Researcher: The target is the polyhydroxyalkanoic acid system protein from Planctomycetia.

Target sequence: MPTLSFAVDHTLSQDEVISRLKNESDVLRGALDSHVQGVEEVWQDHELQFRFTAFGMAVKGELRVEPTEVRTTAVVPLAAMLFKGTIEEKVRSRLVELLKP

Starting minibinder: NEEEEEEEEKEALSKAIDRLIFILLLAMIGILYIIMKRLEKAGFSEEEIIKILEKVKKPLEKELKEVEELMKKIAN

Predicted structure:
Amino acid sequence: MPTLSFAVDHTLSQDEVISRLKNESDVLRGALDSHVQGVEEVWQDHELQFRFTAFGMAVKGELRVEPTEVRTTAVVPLAAMLFKGTIEEKVRSRLVELLKP
Amino acid sequence: NEEEEEEEEKEALSKAIDRLIFILLLAMIGILYIIMKRLEKAGFSEEEIIKILEKVKKPLEKELKEVEELMKKIAN
Repeated sequence: MPTLSFAVDHTLSQDEVISRLKNESDVLRGALDSHVQGVEEVWQDHELQFRFTAFGMAVKGELRVEPTEVRTTAVVPLAAMLFKGTIEEKVRSRLVELLKP
Repeated sequence: NEEEEEEEEKEALSKAIDRLIFILLLAMIGILYIIMKRLEKAGFSEEEIIKILEKVKKPLEKELKEVEELMKKIAN
């Protein structure tokens, strides 16, 4: 299955990044409501293992909060890869905004 | 202070618009996923499926960009 990978720089503490990511996850889950199911999020230190089903699509992956960047890898269906550029643009933009000092 | 409140309202609206656009993108991808699964069940090859999905994707991306531009214009 195809994979999306990207990284976003930050100047925050790793704990602050994690706090913001958890809050944004809660907001998105609320906004997506029943369109997101089976959400599993497991944090171990500064790494998140996640999986969920959105609009019938199974997504899983990992995110690691490093001292100066956030790295993400997600396994997605082929249909999502057709939007690869747009997904990367929108996700990066949201992360950049979320992680402003 | 009225200026401070107005700026806070514009920022909140901008953030809400960005969130909505992201949700619309996810919904559009979901539509392509449904189509992909139905084509797979019908026996189409991966190459055929990609061609069909690209044809559906193009107008959807255009509409998403137009909606995004309109909503940002309204927010300003």

Modeller: Every structure and binding effect discussed here is computed rather than measured.

Researcher: The first candidate is F22L, in the binder's first helix. F22 rests against the target's L28, K90, V91 and R94. What does the edit do to the strength of the complex?

Modeller: Nothing notable is predicted, so the starting design remains the incumbent. Leucine only grazes the target's L28 and R94. The thinner contact carries no clear penalty, and the structure doesn't show why.

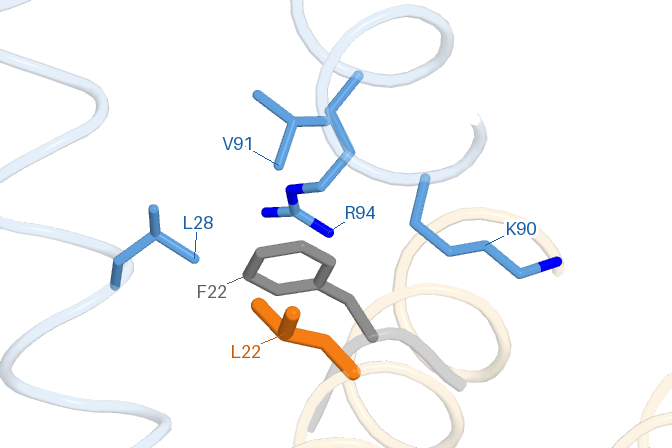
F22L beside the target's L28, K90, V91 and R94, with the old side chain gray, the new one orange and target residues blue. The close-ups each come from a single predicted structure, whose polar contacts are dashed; the text follows the consensus of the predictions, so the two can differ.

Researcher: Binder Y33, in the same helix, meets the target's G56, M57 and P77. True or false: compared with the incumbent, Y33H changes binding very little.

Modeller: False; predicted binding improves, and Y33H is carried forward. Histidine keeps M57 and P77 but leaves G56, while binder I29 picks up the target's A79. A smaller ring may sit more comfortably against these loops.

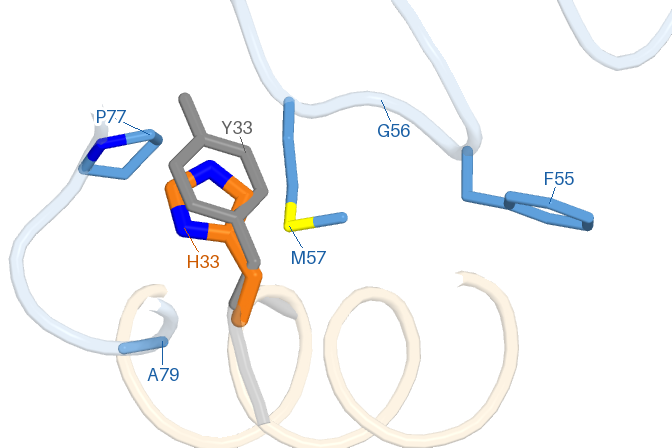
Y33H with the target's F55, G56, M57, P77 and A79.

Researcher: Binder D18, also in the first helix, just brushes the target's R94. Is the D18Q variant a weaker or stronger partner?

Modeller: Weaker, the prediction suggests, so D18 stays. Glutamine makes only glancing contact with the target's S93, R94 and E97. Aspartate's negative charge probably complements R94 even without close contact, and a neutral amide gives that up.

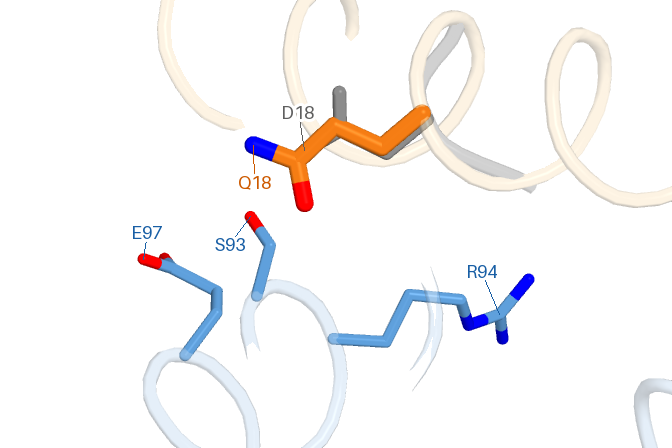
D18Q near the target's S93, R94 and E97.

Researcher: A27, in the binder's first helix, touches the target's F55. Evaluate how A27R compares with the incumbent.

Modeller: It is predicted to match the incumbent, and is not kept. Arginine touches F55 too, without finding another steady partner. The position seems to have room for a long side chain but little to offer it.

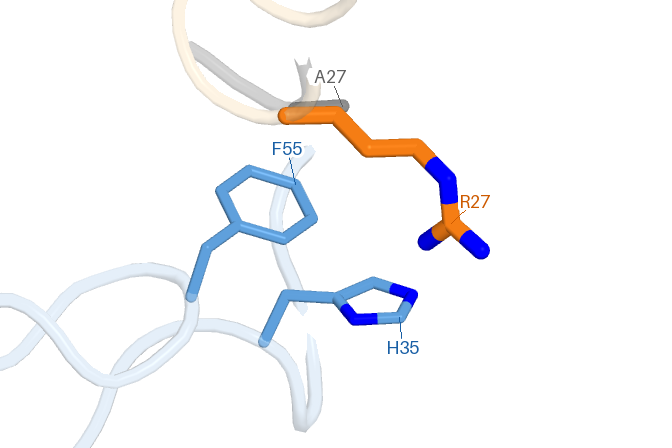
A27R with the target's H35 and F55.

Researcher: Binder R19 forms a salt bridge with the target's E24 and lies against V27 and L28, close to the like-charged R94. What does R19I do to the complex?

Modeller: Little, by the prediction, and R19 stays. Isoleucine contacts the target's L28 and A31. Losing the salt bridge may be offset by relief from charge repulsion and by a nonpolar fit.

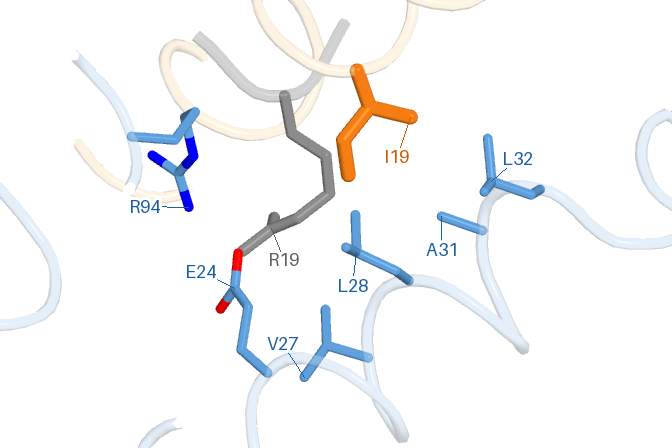
R19I among the target's E24, V27, L28, A31, L32 and R94.

Researcher: L25, in the binder's first helix, sits against the target's F83, T86, I87 and K90. True or false: L25V changes binding very little.

Modeller: False; modelled binding deteriorates, so leucine is retained. Valine still touches T86 and K90 but loses the hydrophobic F83 and I87. It is probably too short to fill that part of the target helix's surface.

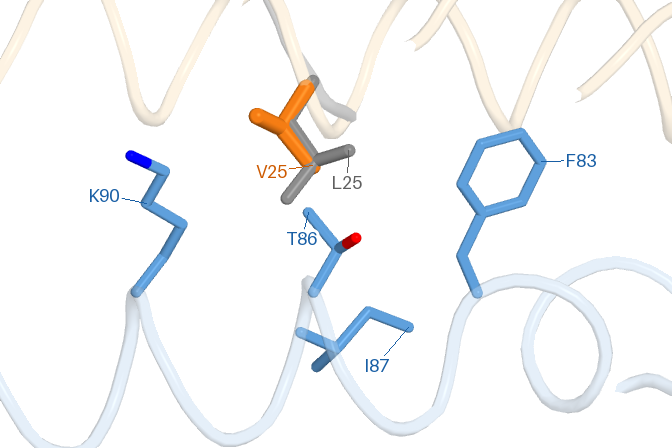
L25V facing the target's F83, T86, I87 and K90.

Researcher: M71, in the binder's second helix, has no lasting contact with the target. Does M71L make a weaker or stronger partner?

Modeller: Apparently neither, as computed, and the incumbent stands. Leucine also stays clear of the target, as might be expected of a conservative swap away from the interface.

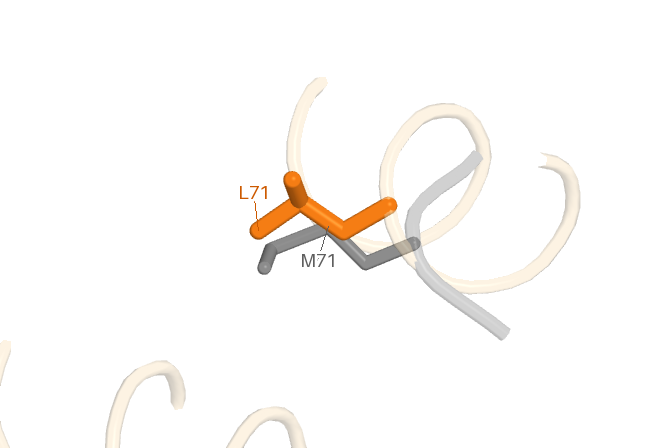
M71L, with no target residue close enough to be drawn.

Researcher: Binder L26, in the first helix, touches the target's F55. Binder E61, in the second, touches F83 and hydrogen-bonds to T86. How does L26M/E61L compare with the incumbent?

Modeller: It is predicted to outperform it, and both edits join Y33H. Methionine keeps F55, while L61 lies against F83 and T86 without the hydrogen bond. Leucine may suit the neighborhood of F83 better than a charged group, or flexible methionine may fit F55 better. Neither edit appears alone, so the credit cannot be divided.

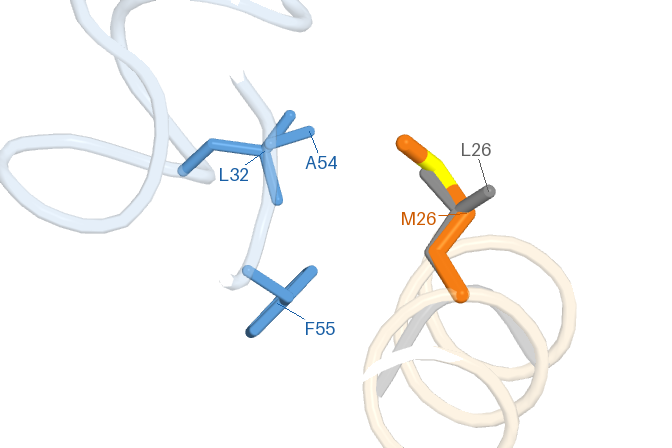
L26M with the target's L32, A54 and F55.

Researcher: E69, in the binder's second helix, makes no persistent target contact. What does E69R do to the strength of the complex?

Modeller: Nothing notable in the model, so E69 remains. Arginine finds no partner either, which probably explains why even a charge reversal matters so little.

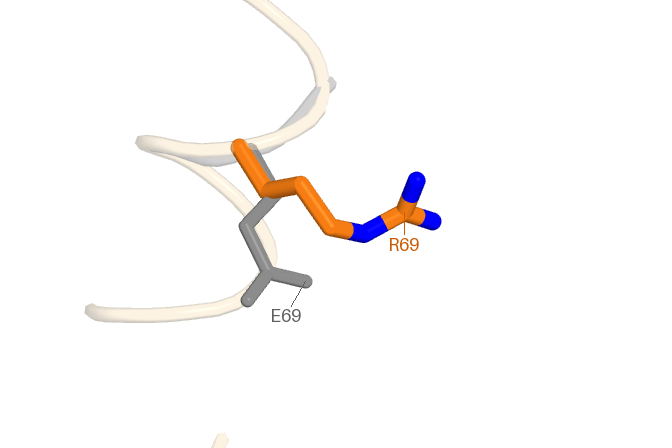
E69R, with no target residue near enough to show.

Researcher: Next is R19I/K57R. Binder R19 still pairs with the target's E24 and touches V27 and L28. K57, in the second helix, lies along the target's L82 and F83 and hydrogen-bonds to the L82 backbone. True or false: the pair changes binding very little.

Modeller: True, according to the prediction, and neither edit is adopted. I19 touches L28, and R57 keeps L82 and F83 but drops the hydrogen bond. Binder K15 takes over the salt bridge to E24, which may cushion the loss of R19.

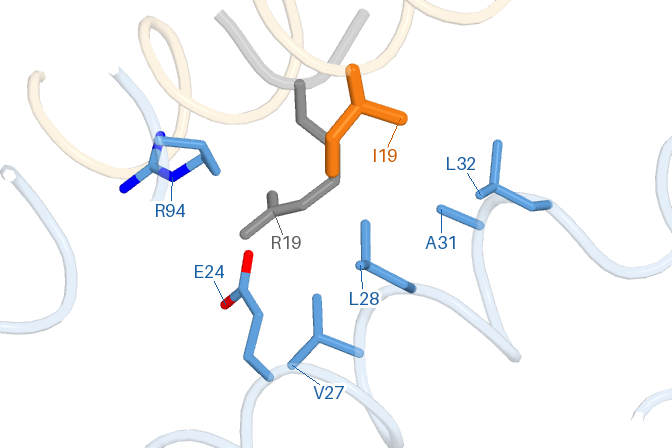
R19I with the target's E24, V27, L28, A31, L32 and R94.

Researcher: Take K57R alone, replacing the lysine that bonds to the target's L82 backbone. Is that a weaker or stronger partner?

Modeller: Neither, it is predicted, and K57 stays. Arginine again lies along L82 and F83 without the hydrogen bond, and binder R19 loses its salt bridge. The side chain's long hydrocarbon stretch may matter more here than the bond at its tip.

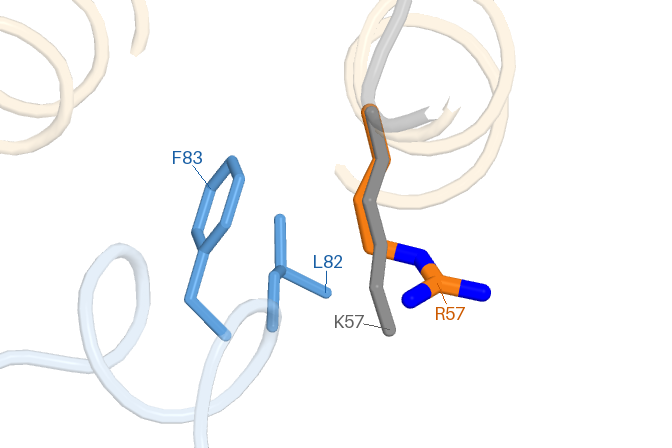
K57R against the target's L82 and F83.

Researcher: Binder D18 grazes the target's R94, and binder M36, in the first helix, contacts L78 and A79. Evaluate D18Q/M36Y against the incumbent.

Modeller: It is expected to underperform, and is set aside. Q18 again only skims S93, R94 and E97, while tyrosine keeps L78 but loses A79. D18Q was already unfavorable alone and could account for the decline, so tyrosine's own effect is unclear.

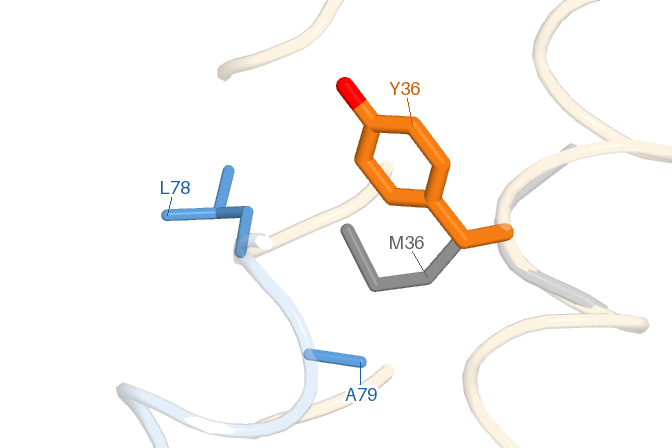
M36Y beside the target's L78 and A79.

Researcher: In the binder's second helix, I50 rests on the target's L78, and E68 forms a salt bridge with K90. What does I50V/E68D do to the complex?

Modeller: It weakens it greatly in the prediction, so both edits are dropped. Valine makes only faint contact with L78 and L82, and binder M36 loses the target's A79. Aspartate keeps the K90 bridge, although binder R19 loses its own to E24. Poorer hydrophobic packing is a plausible cause, but the shorter acid could contribute too.

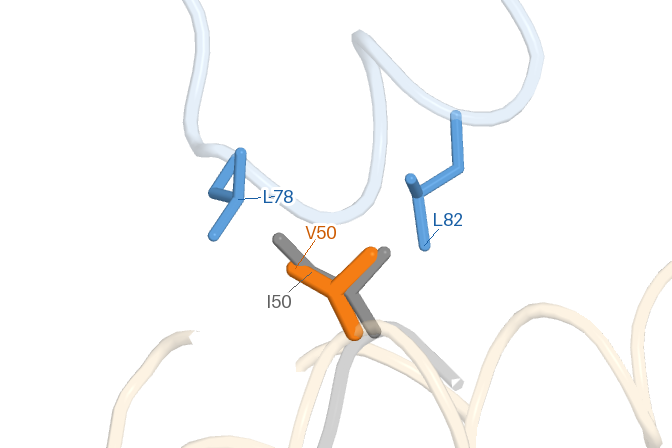
I50V near the target's L78 and L82.

Researcher: K15, in the binder's first helix, has only a passing contact with the target's E97. True or false: K15F changes binding very little.

Modeller: False; computed binding improves, and K15F joins the incumbent. Phenylalanine settles against the target's E24, R94, E97 and L98, and its backbone hydrogen-bonds to R94. The ring probably covers L98 and the hydrocarbon stems of the charged residues, extending the interface where lysine did little.

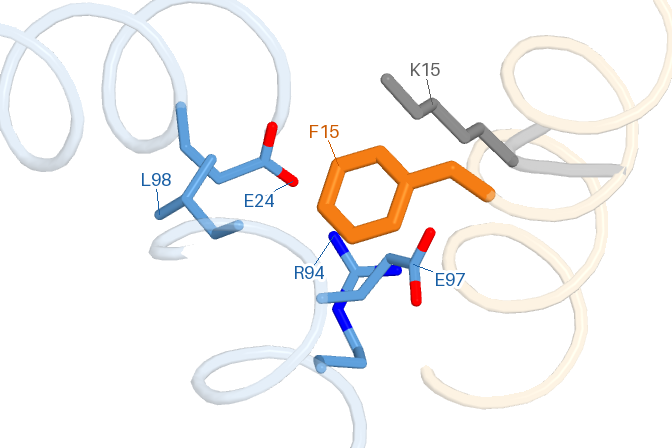
K15F among the target's E24, R94, E97 and L98.

Researcher: On that incumbent, binder D18 still brushes the target's R94, and K57 still holds L82 and F83. Is D18Q/K57R a weaker or stronger partner?

Modeller: Much weaker, the model suggests, and it is not kept. Q18 makes its usual glancing contacts, and R57 lacks the backbone hydrogen bond. Binder F22 also loses the target's R94, and binder I23 loses L28. Given the earlier candidates, removing the charge at position 18 is the likelier cause.

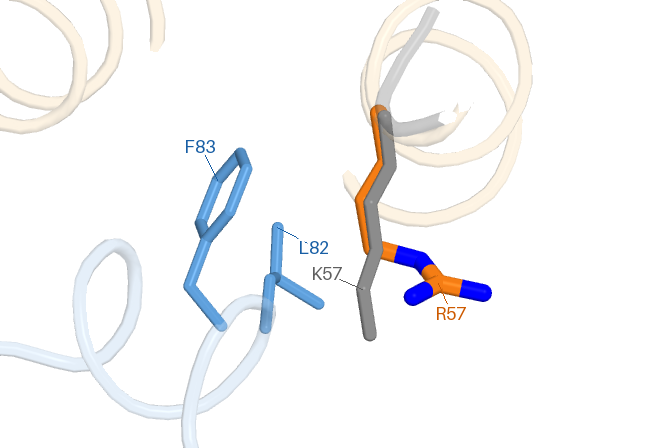
K57R with the target's L82 and F83.

Researcher: With F15 in place, consider K57R by itself, again replacing the lysine along the target's L82 and F83. How does it compare with the incumbent?

Modeller: The two are predicted to be about level, so lysine remains. Arginine keeps both contacts and gives up the hydrogen bond. This points to D18Q, alone or in concert with R57, as the source of the previous drop.

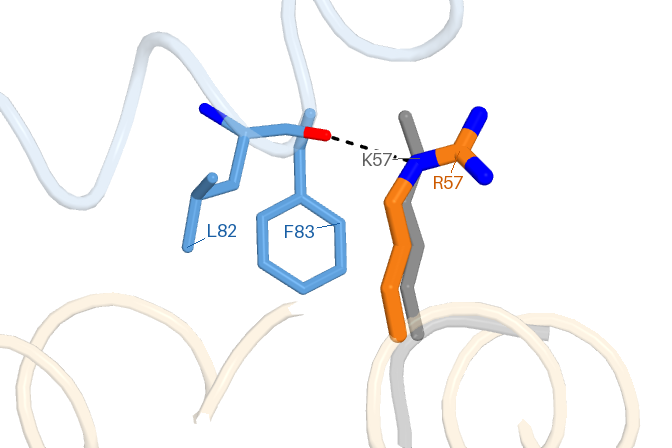
K57R alongside the target's L82 and F83.

Researcher: Binder L32, in the first helix, touches the target's F83, and binder L53, in the second, touches L82. What does L32K/L53I do to the strength of the complex?

Modeller: The predicted complex is far weaker, and the incumbent is unchanged. No reliable binding arrangement emerges, so new contacts cannot be described. Lysine may bring charge into a hydrophobic patch, and isoleucine, branched near the backbone, may fit poorly. Their effects cannot be separated.

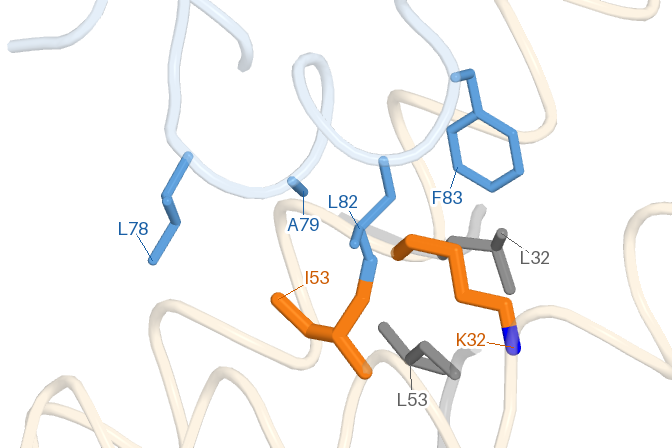
L32K/L53I with the target's L78, A79, L82 and F83.

Researcher: Which design is best overall?

Modeller: The one carrying K15F/L26M/Y33H/E61L. It is predicted to bind far better than the start, with a confidently modelled interface.

Final sequence: NEEEEEEEEKEALSFAIDRLIFILLMAMIGILHIIMKRLEKAGFSEEEIIKILEKVKKPLLKELKEVEELMKKIAN

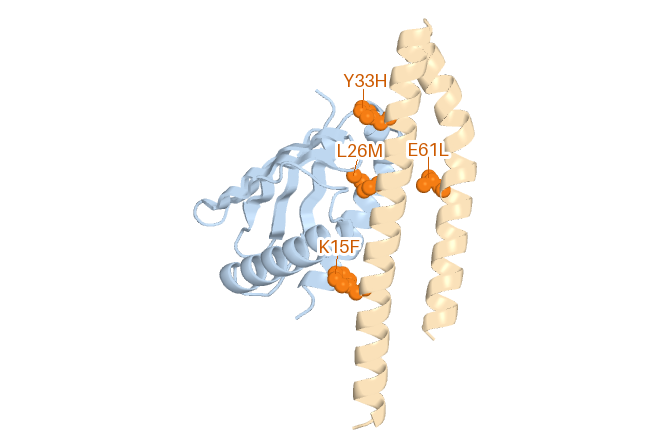
The whole final complex, with the target pale blue, the binder pale orange and the side chains that differ from the start as orange spheres.

Researcher: What does this target want from a binder?

Modeller: The predictions favor broad hydrophobic coverage of the target's L78 to I87, supplied by binder L25, I29, L32, M36, I50, L53 and L61. They also favor an aromatic ring at binder position 15 against the target's R94 and L98, and histidine over tyrosine at 33, beside M57 and P77. Methionine at 26, facing F55, and leucine at 61 are supported only as a pair.

Among charged residues, the predictions favor keeping binder D18 near the target's R94. Binder E68 pairs with K90, though its importance is not isolated. Binder positions 19, 22, 27 and 57 touch the target yet tolerate the replacements tried, while the edits at 69 and 71, off the interface, offer no predicted gain.

The changes to avoid, on these predictions, are neutralizing D18 with glutamine, shortening L25 to valine, and the pairs I50V/E68D and L32K/L53I, which both alter residues facing the target's hydrophobic L78, L82 and F83 patch.